Side-chain swaps in a nanobody against a Burkholderia protein

The target was a phosphatidylserine/phosphatidylglycerophosphate/cardiolipin synthase family protein from Burkholderia.

Target sequence: MIDAVALKGAGDSLDSVLRQKHAGKIVAVLHRALARAELKVSAATTGAFIPVGESFTAIAKISKIMSATDSNVLIVDPYADEKVLTDYAVLVPEGKRVRVLSDKRTVASGLRPVAQRWAEQYGAGRPVEVRLTARGLLHDRLIVVDDAQVWTLTQSLKDFAARSPATIVRVDAGTASLKVEAYNTIWGEATVVV

Starting nanobody, numbered sequentially along the chain: QVQLVESGGGLVQPGGSLRLSCVASGFSFSSKTIVLMGWFRQAPGKEREGLSRILSTSSGRTSYSDSVKGRFTISRDNAKNTVYLQMNSLKPEDTAVYYCARLDLLRSPGLEYQYWGQGTQVTVSS

Here is the predicted structure of the unmutated complex.
Amino acid sequence: MIDAVALKGAGDSLDSVLRQKHAGKIVAVLHRALARAELKVSAATTGAFIPVGESFTAIAKISKIMSATDSNVLIVDPYADEKVLTDYAVLVPEGKRVRVLSDKRTVASGLRPVAQRWAEQYGAGRPVEVRLTARGLLHDRLIVVDDAQVWTLTQSLKDFAARSPATIVRVDAGTASLKVEAYNTIWGEATVVV
Amino acid sequence: QVQLVESGGGLVQPGGSLRLSCVASGFSFSSKTIVLMGWFRQAPGKEREGLSRILSTSSGRTSYSDSVKGRFTISRDNAKNTVYLQMNSLKPEDTAVYYCARLDLLRSPGLEYQYWGQGTQVTVSS
Repeated sequence: MIDAVALKGAGDSLDSVLRQKHAGKIVAVLHRALARAELKVSAATTGAFIPVGESFTAIAKISKIMSATDSNVLIVDPYADEKVLTDYAVLVPEGKRVRVLSDKRTVASGLRPVAQRWAEQYGAGRPVEVRLTARGLLHDRLIVVDDAQVWTLTQSLKDFAARSPATIVRVDAGTASLKVEAYNTIWGEATVVV
Repeated sequence: QVQLVESGGGLVQPGGSLRLSCVASGFSFSSKTIVLMGWFRQAPGKEREGLSRILSTSSGRTSYSDSVKGRFTISRDNAKNTVYLQMNSLKPEDTAVYYCARLDLLRSPGLEYQYWGQGTQVTVSS
């Protein structure tokens, strides 16, 4: 004899599982919406002025920019050194693509060995590429987030705010889209190092 | 040493069309920079207004101000070092001096155009 209460209880248990599954989907949707809203608020901020010698303040601001990366980051710096990777690119979430574009003449000699070691030890989980342009082509210092957000820096990252005040500024969307296309074109023509 | 020369201006009736040309010279053939070419206009007593721009990249990406979108078309011919502005459905308020400008996008963090033409007059009137 089938117990009507037991059959109802089994039905209620299935409904509870479906409710938990739907609640999990709703929570996931809310978390994604909150993350997008936080990125939009971050994207709305105009930048930071960094007094001389305040390297922790510089790292904190750049950390917010790097950690907000959803797909990829491009760092443009004619005088890039290994700190681009050791101090800044490590702040990019795992699984996100990291690209470094520098100048073949002014790039620091320590960048390539560090980039190569990074690719060997971490490349599967933290993809990295380094390319070099012809000398004298790069005059910008930029961080490009997700092919959309562009942050300008008044100095190269190796000595950011060390000897003079520095500024980080988010450019407007129109300027950003032009810079993104320009540097993706230059990236395609640049010499692969790693 | 870079020179930009506009041509194709003149008198036209409302609803008419004109095609402006901007010929550029003085560029180094060894340059690998990325260029943004733009069209601007200035009516008497008004501030200069940006109308349209085109990238030198293979995509040839363009943008337009709301005041001219759908009526004006920017294009380029790299072999002739020439940028064009096709202006259709012209209105009396389009009366102005039209300027071509050039920007080296890799060397201008503030997006200030570095080279300007002398301008060509466009007059739209009955």

All structures and binding outcomes here were estimated by computation, and none was measured.

1. The first swap, T33I, changed Thr33 in the binder's CDR1, which only grazed target Leu137. The variant was predicted to bind worse, and the starting sequence remained the working design. No reliable bound arrangement emerged, so contacts could not explain the decline.

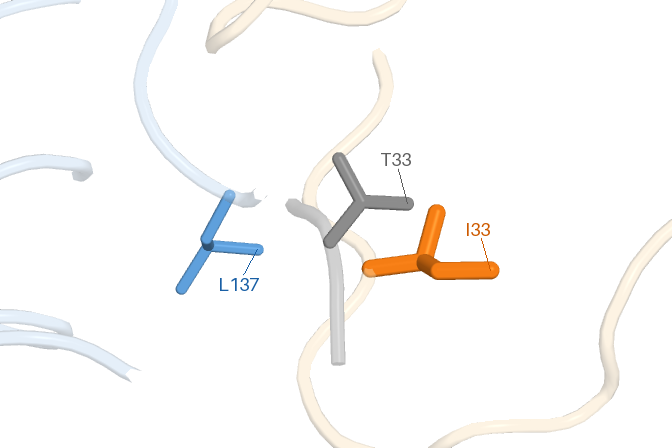
T33I beside target Leu137, with the old side chain in gray, the new one in orange and the target in blue. In every panel, a dashed line is a polar contact in that particular model; only those that persist from model to model count as bonds in the text.

2. In CDR2, S59N replaced a serine that hydrogen-bonded to target Glu181. Computed binding went down sharply, and Ser59 was kept. The variant could not be placed on the target with confidence. Asparagine can also donate hydrogen bonds, but its amide may have had an unsuitable geometry here.

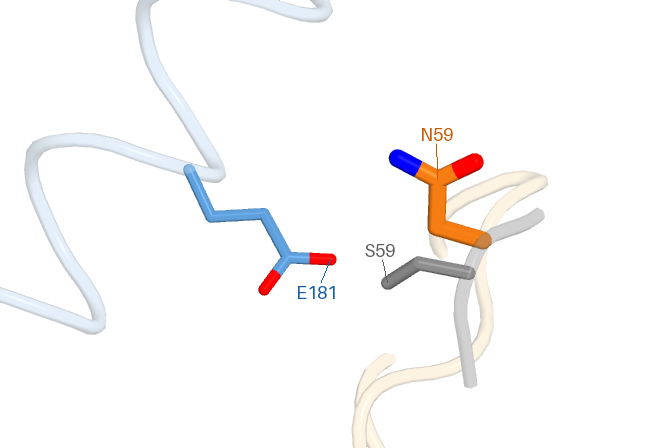
S59N shown with target Glu181.

3. L106V shortened Leu106 in CDR3, which rested against target Leu137, Tyr183 and Ile186. Predicted affinity decreased greatly, so the swap was dropped. There was no dependable model of the complex, but valine, which branches next to the backbone, may have fitted this hydrophobic patch poorly.

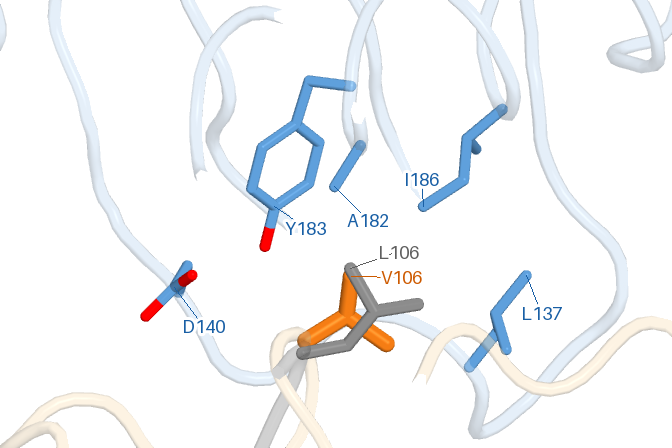
L106V among target Leu137, Tyr183 and Ile186.

4. S59H put histidine in place of binder Ser59, a hydrogen-bond partner of target Glu181. Computed binding was essentially unchanged, and the working design retained serine. His59 lay against Glu181 without the bond. Binder Arg53 and Arg61 gained contact with target Leu178, while Arg61 lost its hydrogen bond to target Ser177. The serine's bond thus appeared replaceable, and size alone could not explain the asparagine result.

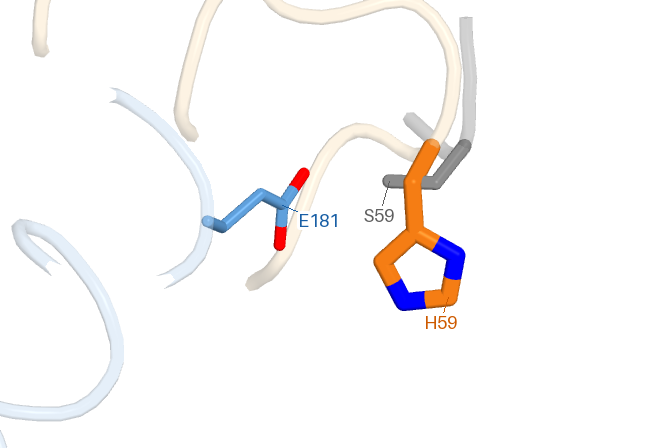
S59H next to target Glu181.

5. L105V altered CDR3 Leu105, which touched target Leu178 and Ala182 and made a backbone hydrogen bond to target Lys179. The swap was predicted to strengthen binding and entered the working design. Val105 kept the bond and the Ala182 contact, while binder Leu111 took up contact with Leu178. The bond from binder Arg61 to target Ser177 was lost. The smaller side chain possibly let CDR3 settle more comfortably against the target helix.

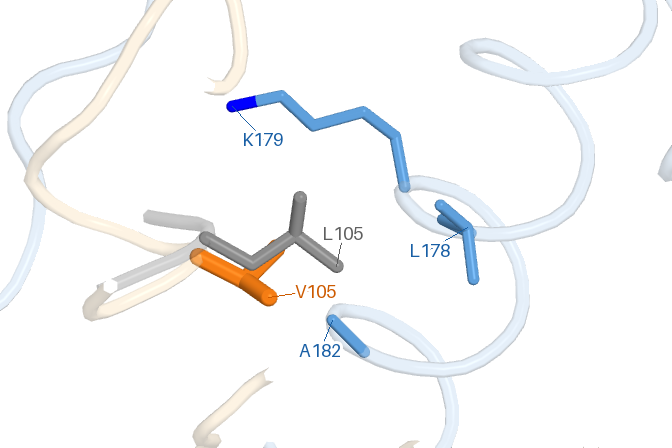
L105V with target Leu178, Lys179 and Ala182, the old binder laid onto the new pose.

6. L111G removed the CDR3 side chain that now lay against target Thr175 and Leu178. The variant was far inferior by the score and was discarded. Its position on the target was uncertain. Glycine probably both sacrificed hydrophobic contact and loosened the loop.

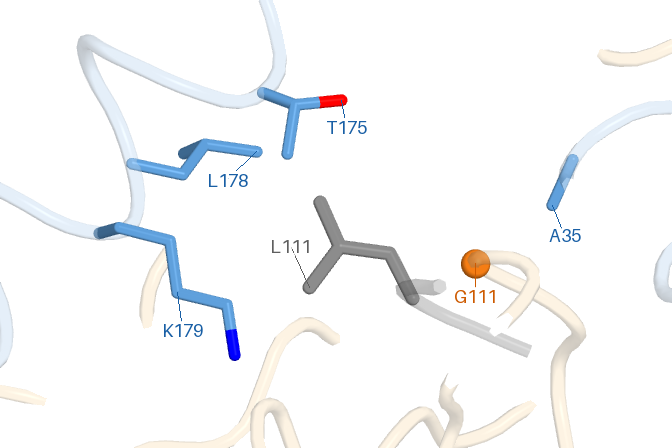
L111G near target Thr175 and Leu178, the variant laid onto the earlier design's pose.

7. Y113S replaced Tyr113, a CDR3 residue with no consistent target contact. Predicted affinity increased, and the swap was carried forward with L105V. Ser113 made no lasting contact either, but the interface shifted elsewhere. Binder Arg53 gained a hydrogen bond to target Thr175, and binder Arg61 and Ser63 met target Leu178 and Gly174, respectively. The binder lost Arg61's salt bridge to target Glu181, Leu106's contact with target Leu137 and Ser108's backbone bond to target Lys179. The benefit was presumably indirect, with removal of the ring letting the nanobody reseat.

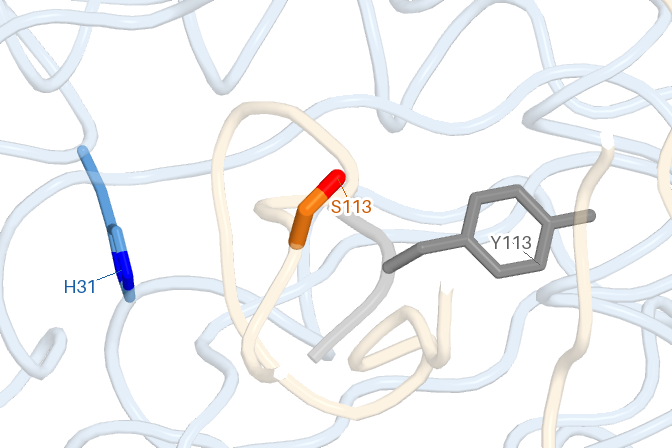
Y113S shown with target His31.

8. L106I moved the branch point of binder Leu106, which contacted target Tyr183 and Ile186 and formed backbone hydrogen bonds with target Asp140 and Tyr183. Computed binding went down, and leucine stayed. Ile106 preserved those bonds and the Tyr183 packing but no longer reached Ile186. Nearby backbone bonds rearranged, and binder Pro109 met target Thr152. Since leucine and isoleucine are isomers, shape was the likely cause.

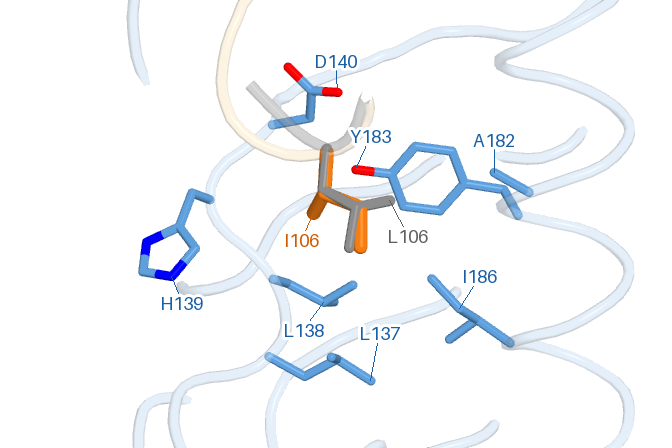
L106I among target residues including Asp140, Tyr183 and Ile186.

9. This step applied L106V to the updated working design, again replacing the leucine that lay on target Tyr183 and Ile186. The swap was predicted to weaken binding and was not kept. Val106 added a backbone bond with target His139 but lost Ile186, and binder Arg107 lost its backbone bond to target Lys179. Isoleucine had incurred the same losses, suggesting that leucine's more distant branching suited both the patch and the loop.

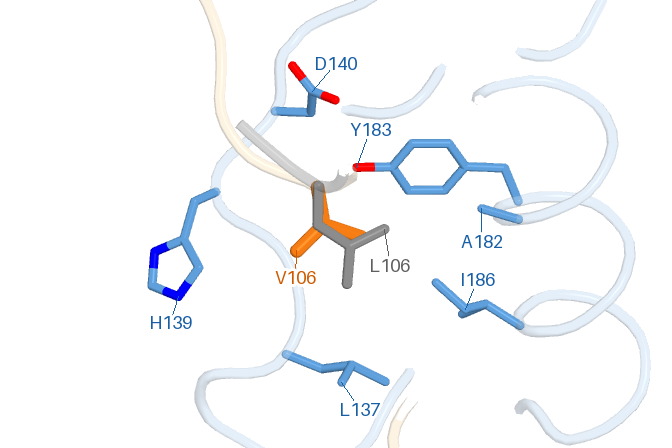
L106V with target His139, Asp140, Tyr183 and Ile186.

10. In CDR2, L55T exchanged a leucine that leaned on target Leu178 and Glu181 for threonine. The variant was predicted to bind much worse, and Leu55 was retained. Modelling gave no trustworthy placement. A shorter, polar side chain plausibly covered this face of the helix less well.

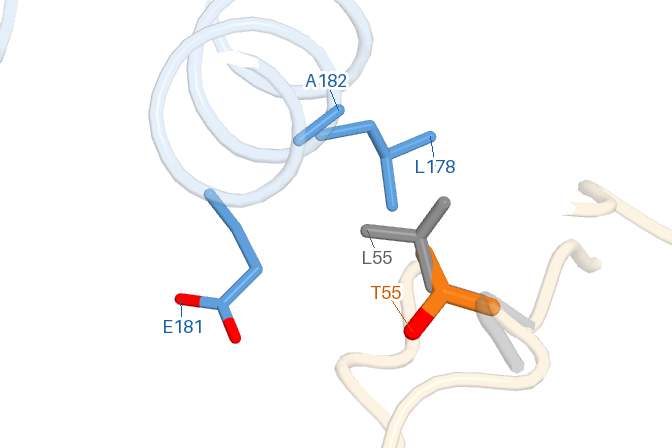
L55T with target Leu178, Glu181 and Ala182, the variant laid onto the earlier design's pose.

11. L36W introduced tryptophan at CDR1 Leu36, which touched target Leu178. A large decrease in predicted affinity ruled the swap out. No convincing complex was obtained, although the bulky indole may have crowded the space between the nanobody and the helix.

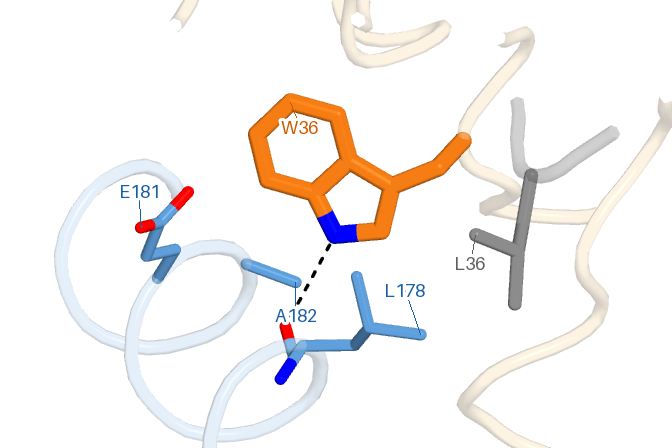
L36W beside target Leu178, Glu181 and Ala182.

12. L55I substituted isoleucine for binder Leu55, the neighbor of target Leu178 and Glu181. The two designs were comparable by the score, and leucine remained. Ile55 kept the Glu181 contact and traded Leu178 for target Ala182. Because isoleucine branches as threonine does, this position seemed to depend more on hydrophobic bulk than on exact shape.

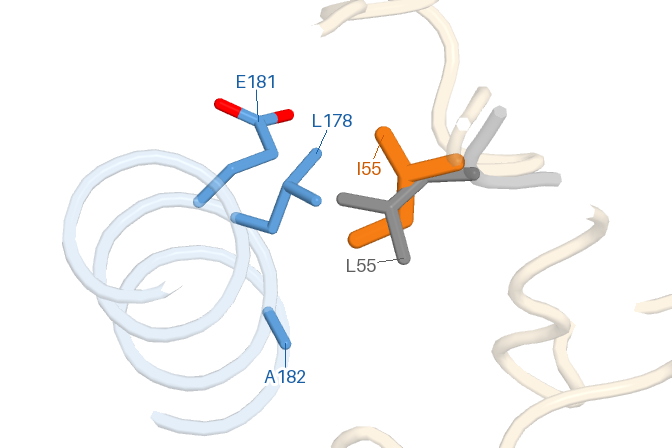
L55I beside target Leu178, Glu181 and Ala182.

13. R107S shortened CDR3 Arg107, which lay against target His139 and made a backbone hydrogen bond to target Lys179. Predicted affinity hardly moved, and the swap was not adopted. Ser107 kept the bond but lost the His139 contact, while binder Leu106 gained a backbone bond with His139 and contact with target Leu137. These gains may have offset the missing arginine side chain.

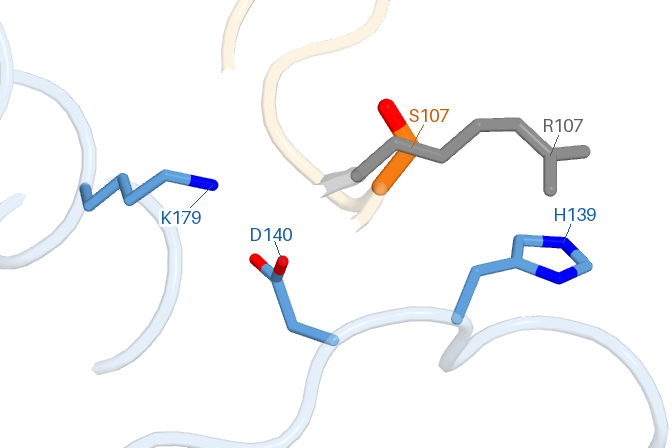
R107S with target His139, Asp140 and Lys179.

14. T57Q lengthened CDR2 Thr57, which hydrogen-bonded to target Glu181 and nestled against both it and target Thr185. Computed binding went down steeply, so threonine stayed. Gln57 merely brushed Glu181, and a restored salt bridge from binder Arg61 to that residue did not compensate. Glutamine was probably too long to reproduce threonine's close fit.

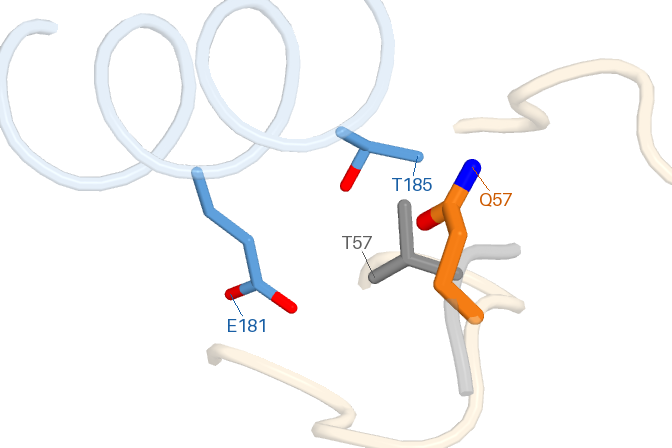
T57Q near target Glu181 and Thr185.

15. P109T replaced CDR3 Pro109, which had only glancing contact with target Thr152, Val171 and Lys179. The variant was predicted to bind better and became the working design. Thr109 had no persistent target partner, so contacts did not explain the gain. Releasing proline's backbone constraint may have helped the loop.

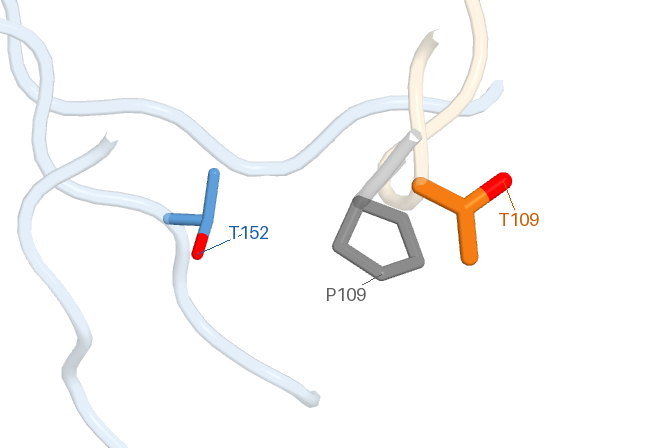
P109T shown with target Thr152.

The best design combined L105V, Y113S and P109T. It was predicted to bind far better than the starting nanobody, with moderate confidence in the modelled interface.

Final sequence: QVQLVESGGGLVQPGGSLRLSCVASGFSFSSKTIVLMGWFRQAPGKEREGLSRILSTSSGRTSYSDSVKGRFTISRDNAKNTVYLQMNSLKPEDTAVYYCARLDVLRSTGLESQYWGQGTQVTVSS

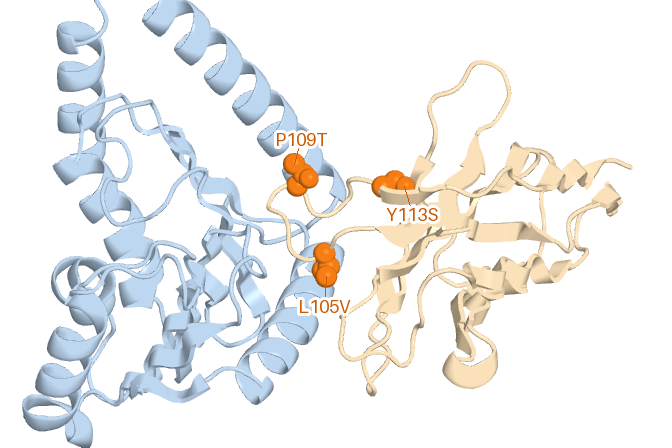
The whole final complex, with the target in pale blue, the binder in pale orange and the side chains that differ from the start as orange spheres.

Overall, the predictions favored a binder that covered the target's helical stretch from Gly174 to Ile186 with medium-sized aliphatic side chains. Binder Ile34, Leu36, Leu55, Val105 and Leu106 supplied this cover. Position 106 preferred leucine, which reached target Ile186, whereas position 55 also accepted isoleucine and position 105 did better with valine. Around this core, binder Thr57 and Ser59 hydrogen-bonded to target Glu181, binder Arg53 bonded to target Thr175, and CDR3 made backbone bonds to target Asp140, Lys179 and Tyr183. Compact threonine was favored at position 57, while 59 tolerated histidine and 107 tolerated serine.

The predictions disfavored isoleucine at binder position 33, tryptophan at 36, threonine at 55, glutamine at 57, asparagine at 59, branching near the backbone at 106 and glycine at 111. They favored keeping the hydrophobic core while adjusting CDR3, including small polar residues at 109 and 113, where neither side chain steadily touched the target.